# Shaping a minibinder against ribosomal protein bL21

The starting design is a helical minibinder of 91 residues that rests its first and third helices on strands and loops of its target, large ribosomal subunit protein bL21 from the Parcubacteria group.

Target sequence: MFAIIETGGKQYKVTSGEKLKVEKLGLKAGESVMFENVLLTNDGKETMIGQPYLKGTAVKAKVLAEGKDKKKIVFRFHSKTRYRKLKGHRQQHTLIEIETVA

Starting design: GEFSEAELKKLMRNIQNLKALIARRARKIIEEVEEDEEESEEEKRRKRRIARRIRRRAENLFDAVVKKGNPTKKILNKMIDLLVALAELNQ

In silico complex, binder last:
Amino acid sequence: MFAIIETGGKQYKVTSGEKLKVEKLGLKAGESVMFENVLLTNDGKETMIGQPYLKGTAVKAKVLAEGKDKKKIVFRFHSKTRYRKLKGHRQQHTLIEIETVA
Amino acid sequence: GEFSEAELKKLMRNIQNLKALIARRARKIIEEVEEDEEESEEEKRRKRRIARRIRRRAENLFDAVVKKGNPTKKILNKMIDLLVALAELNQ
């Protein structure tokens, strides 16, 4: 069984027990979150599809951590100097664990 | 399996709703990619191209269903796969 949720302007395919990074939620580790913007659920037999969101459906998750990505190895950028003032912010994300898809 | 008239209507509605969700998500990806200052122009073009291709495929699947008047579970599953592909493109 899986769902597709929308949060922070992005979609995520989620299943119970899954850990994933989503756009920053501004929550602390240990807090619970309910994602009410559910686009689709699929239980292997039946698919429920939103217009755009399913009513009365939510995905519950637990915040594991709030943080920034580890720096990746960065290739040389031709436009790096253009950026420096615009790229002052690192991408922020929240690590969550999906508790229930329902 | 064989579908009743009510089940066929539900299946057609689901396929139509998936087409709409795919189109909405593809448009959002294209807009978000243009605003992303962290990615190279080559990667932005690749993501936009893939999003447009997925949208077109969903449109073609829907048009085929409308032309034949015969929605199938197989087509529904293909549309679900397309929405999943869009979700994974932006992860």

Every binding outcome here, like every structure, comes from a computed prediction rather than a measurement.

Along helix 1, binder N14 and L18 lie against target I49, while binder N17 and L21 meet target Q51 and P52. Salt bridges flank this patch, from binder K10 to target E46 and from binder R24 and K28 to target E6. On helix 3, binder I80 covers target L40 and T47, and binder L83, V84 and A87 meet target I4, K13 and Q11, respectively. Every substitution is in the binder, and each variant is built on the running best and compared with it.

## The loop and the contact helices

Binder E38, in a loop, only grazes target K87 and H89. In the model, does E38T tighten or loosen the complex? Neither: predicted binding is about the same, and the starting design remains the running best. The threonine still brushes target H89, and binder L83 picks up target L40. The glutamate probably contributes little.

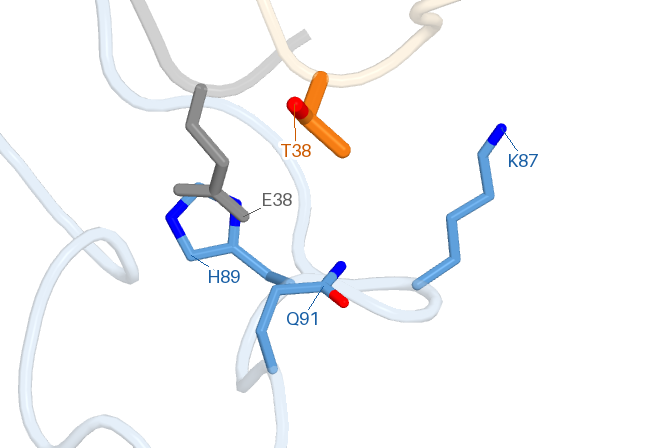
E38T beside target K87, H89 and Q91, with the old side chain gray, the new one orange and target residues blue. Here and below, any dashes link polar atoms that lie close in one sampled model; a bond that most other predictions lack is treated as absent in the text.

Binder N14 rests on target I49. How does N14K affect predicted binding? Very favourably, and this variant becomes the running best. The lysine keeps the contact with target I49, forms a salt bridge with target E46 and hydrogen-bonds to the backbone of target T47. Its carbon chain seems well suited to lie along the isoleucine while its charged tip reaches the polar partners. Elsewhere, target Q11 loses a hydrogen bond with binder R25 and gains one, through its backbone, with binder Q91.

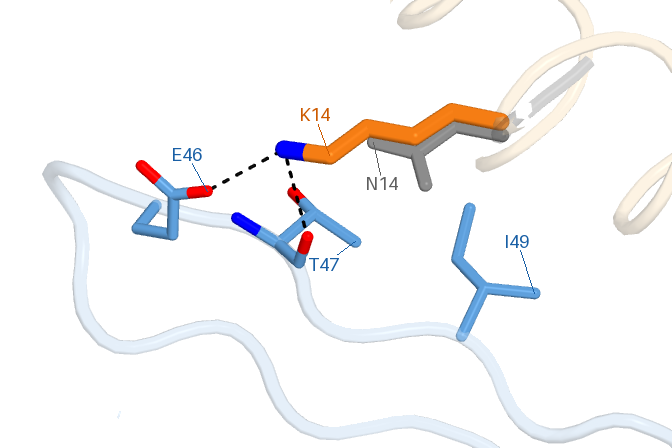
N14K beside target E46, T47 and I49.

Binder K14 engages target E46, T47 and I49, binder L18 shares target I49, and binder I80 now sits on target F2 and T47. Should you prioritize K14R+L18I+I80F when choosing binders to make? No, predicted binding falls sharply. The model cannot place this variant with confidence. Each substitution keeps its chemical class, so shape may matter, but none can be blamed alone.

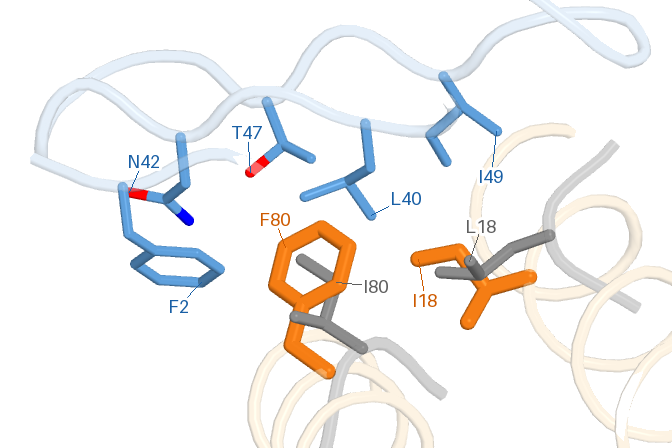
I80F and L18I beside target F2, L40, N42, T47 and I49.

Binder E32, on helix 1, skims target G9. Does E32K tighten or loosen the modelled complex? It loosens it, and the variant is set aside. The lysine lies against target K10, and binder R25 and L83 gain polar contacts. Bringing two positive charges together may cost more than those contacts return.

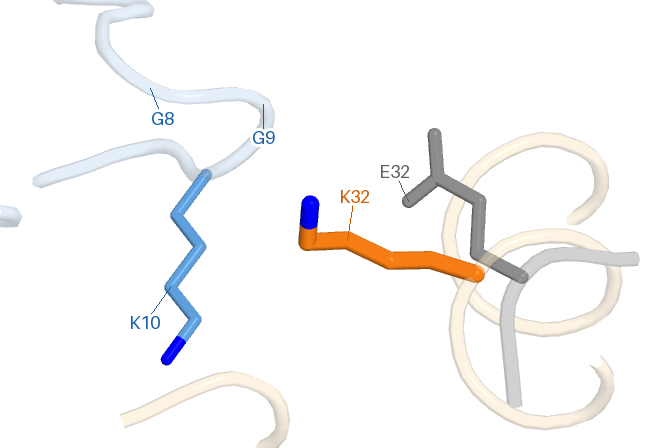
E32K near target G8, G9 and K10, with the old binder laid onto the new pose.

## Helix 3 and the target's N-terminal strands

Binder V84 leans on target K13. What does V84F do to predicted binding? Binding suffers greatly. The ring reaches target F2 and I4 as well as K13, but binder R24 loses its salt bridge to target E6 and its hydrogen bond to target Y53, while binder R25 trades target G9 for new polar contacts. The ring's bulk plausibly disturbs how helix 1 sits.

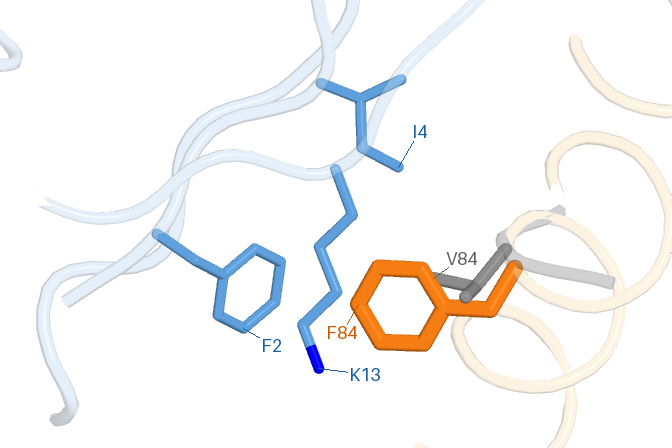
V84F beside target F2, I4 and K13, with the old binder laid onto the new pose.

Binder A87 sits against target Q11. Does A87L deserve priority? No, it is expected to bind far more weakly. The leucine adds target I4, but the pose shifts: binder K14 loses its salt bridge, and binder N17 and L21 leave target Q51 and P52. A small side chain here probably lets both helices settle at once.

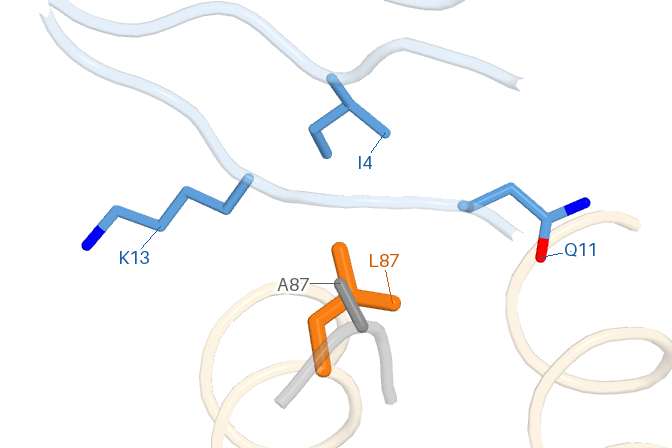
A87L beside target I4, Q11 and K13.

## Helix 1 and its neighbours

Binder K14 holds target E46, T47 and I49, binder L21 nestles among target L39, I49 and P52, and binder E32 grazes target G9. Is the modelled complex tighter or looser with K14F+L21N+E32D? Far looser, with no reliable pose to inspect. Losing the lysine's charge and putting an amide in a hydrophobic patch are both plausible causes, though their effects cannot be separated.

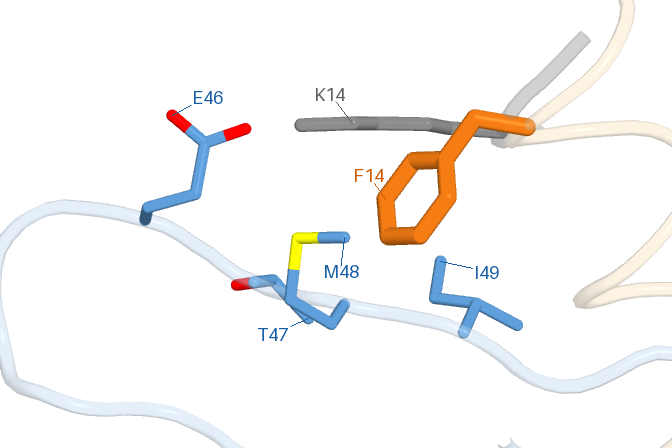
K14F beside target E46, T47, M48 and I49, with the variant laid onto the earlier design's pose.

Target I49 touches binder L18 and L21 and, faintly, binder L76 on helix 3. How would you characterise the predicted effect of L18S+L21W+L76F? It is strongly unfavourable, and the binder's placement becomes uncertain. Replacing three leucines with one small polar side chain and two large aromatic ones may spoil the fit around that isoleucine.

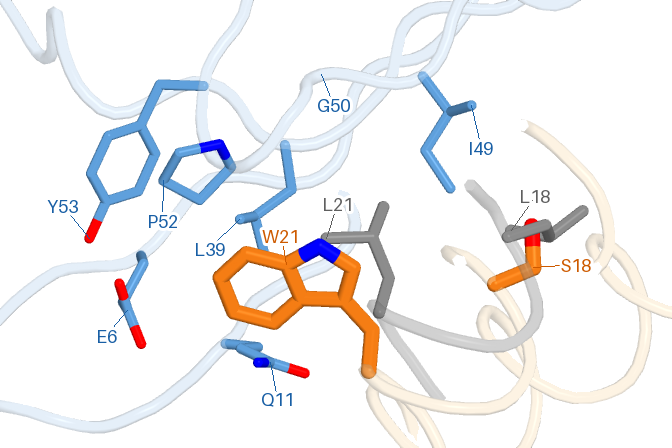
L21W and L18S among target residues including L39, I49, P52 and Y53.

Beside the hydrophobic pair L18 and L21, binder R24 pairs with target E6, rests on target P52 and hydrogen-bonds to target Y53. Is L18E+L21F+R24M one to make first? No, computed binding drops steeply, and no trustworthy pose emerges. The combination puts a charge at a hydrophobic contact, enlarges its neighbour and removes a salt-bridging group, any of which could hurt.

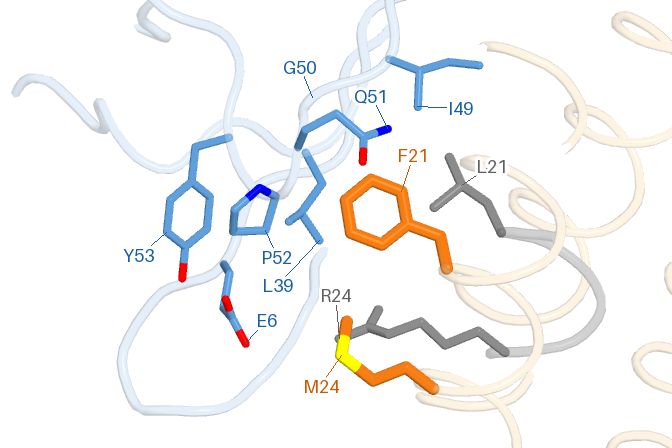
L21F and R24M among target residues including E6, L39, I49, P52 and Y53.

Binder N17, L83 and V84 meet target Q51, I4 and K13, respectively. Does N17L+L83Q+V84H tighten or loosen the computed complex? It loosens it greatly, leaving the new contacts unknown. Making two hydrophobic positions on helix 3 more polar could be responsible, but this variant alone cannot tell the three substitutions apart.

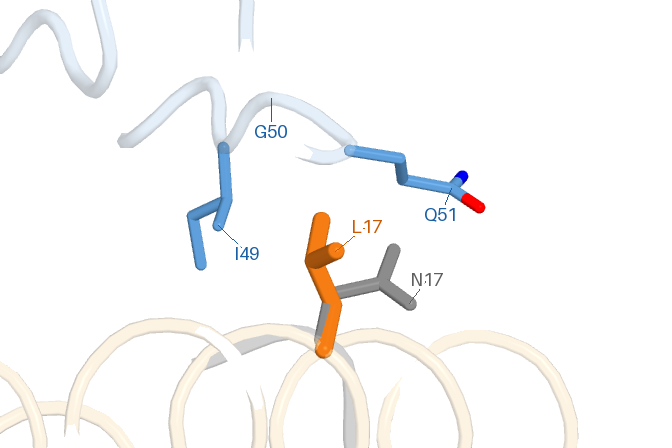
N17L beside target I49, G50 and Q51, with the variant laid onto the earlier design's pose.

Binder E37 has no lasting target contact, while binder E38 and L76 just brush target H89 and I49. What effect is E37A+E38D+L76D predicted to have? Binding suffers badly, and the model settles on no convincing arrangement. Such light contacts do not explain the loss. An aspartate in place of a helical leucine might destabilise the binder itself.

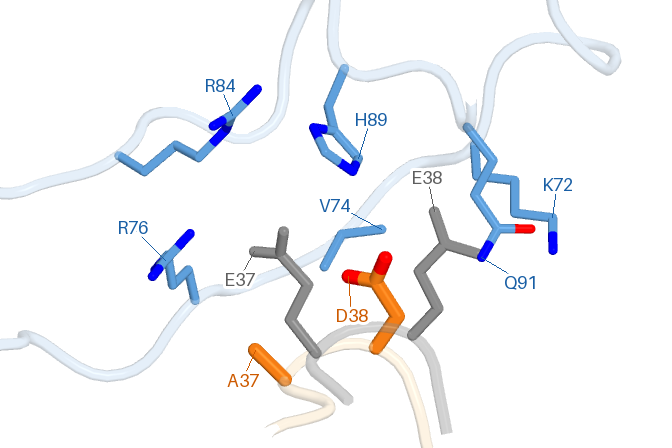
E38D and E37A near target residues including R76, R84 and H89, with the variant laid onto the earlier design's pose.

## Around target I49

The running best still carries only N14K, and its L18 lies against target I49. Should you prioritize L18M? No, predicted binding falls a long way. Methionine touches target L40 as well as I49, but binder R25 replaces R24 as the partner of target E6 and lets go of the target G9 backbone. The longer side chain may nudge helix 1, suggesting that leucine's particular shape matters.

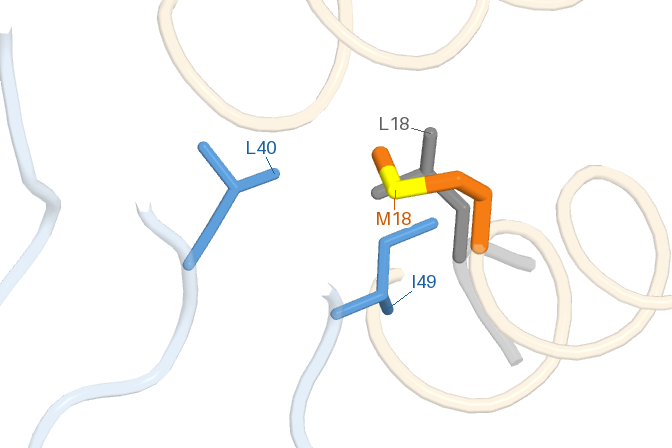
L18M beside target L40 and I49.

Binder N17 rests on target Q51. Does N17L alone tighten or loosen the modelled complex? It tightens it, and this variant becomes the running best. The leucine keeps target Q51 and reaches target I49, while binder R13 gains a hydrogen bond to target Q51. Extending the hydrophobic patch is the likely benefit. The loss with N17L+L83Q+V84H therefore probably involves its helix 3 substitutions.

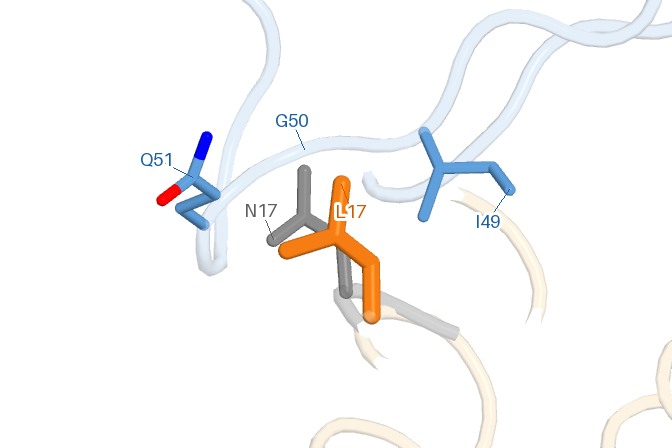
N17L beside target I49, G50 and Q51.

Binder K14 combines polar links to target E46 and T47 with packing against target I49. How does K14L affect computed binding? Very unfavourably. Leucine retains only target I49, and binder R24 loses its hydrogen bond to target Y53. Asparagine and leucine both manage the packing here, so lysine's advantage appears to come from its charged tip.

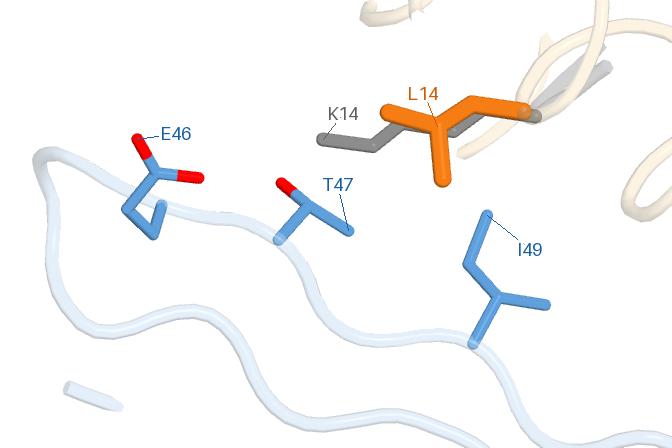
K14L beside target E46, T47 and I49.

## The C-terminal part of helix 3

Binder R25 hydrogen-bonds to the target G9 backbone and lies on target Q11, while binder L83 and N90 touch target I4 and K10. Is there reason to prioritize R25S+L83F+N90S? Not particularly: predicted binding is about the same, and the running best stays. Binder S25 hydrogen-bonds to target Q11, binder S90 to that residue's backbone, and binder F83 spreads over target I4, L39 and L40. Binder K10 also pairs with target E46, while binder R13 loses its bond to target Q51. Gains and losses may simply cancel.

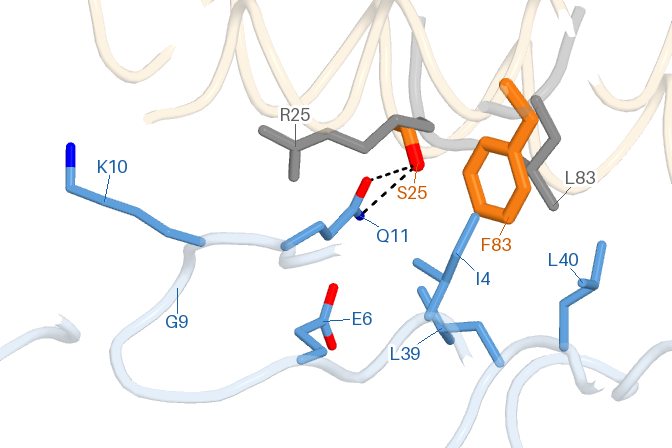
L83F and R25S among target residues including I4, G9, Q11, L39 and L40.

Binder I15 makes no steady target contact, and binder V84 and N90 lean on target K13 and K10. Does I15H+V84I+N90S tighten or loosen the predicted complex? It tightens it, and all three substitutions join the running best. Binder I84 keeps target K13 and adds target F2, and binder I80 gains target L40. Binder H15 still has no steady partner, and binder S90 only skims target K10. Isoleucine may fill space without the disruption seen with phenylalanine, although no variant isolates its contribution.

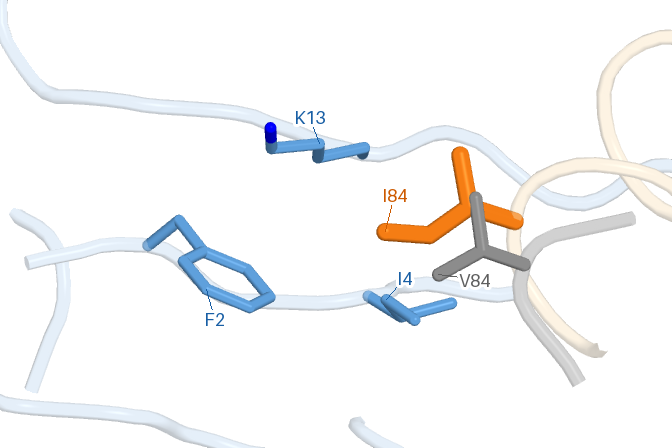
V84I beside target F2, I4 and K13.

## The interface as a whole

The overall best design carries N14K+I15H+N17L+V84I+N90S. It is predicted to bind far better than the starting design, and its interface is modelled with confidence.

Final design: GEFSEAELKKLMRKHQLLKALIARRARKIIEEVEEDEEESEEEKRRKRRIARRIRRRAENLFDAVVKKGNPTKKILNKMIDLLIALAELSQ

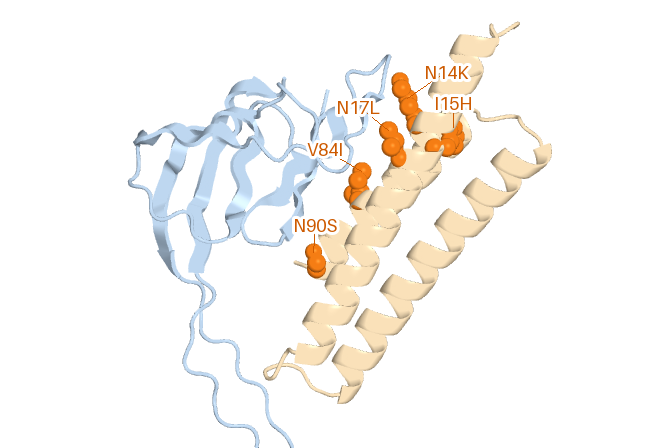
The whole final complex, with the target pale blue, the binder pale orange and the side chains that differ from the start as orange spheres.

On helix 1, the predictions favor leucines at binder positions 17, 18 and 21 around target I49, with a positive residue on either side. Lysine at 14 reaches target E46 and the T47 backbone, and arginine at 24 reaches target E6 and Y53.

On helix 3, they favor moderately sized hydrophobic side chains: isoleucine at 80, leucine at 83 and isoleucine or valine at 84, facing target F2, I4, K13 and L40. Alanine suits binder position 87, and phenylalanine at 83 is tolerated in the one combination tried.

In the binder, the predictions argue against removing the charge at 14, replacing leucine at 18, placing lysine at 32 beside target K10, or introducing phenylalanine at 84 or leucine at 87. They favor extra hydrophobic contact where it leaves the salt bridges of binder K14 and R24 intact.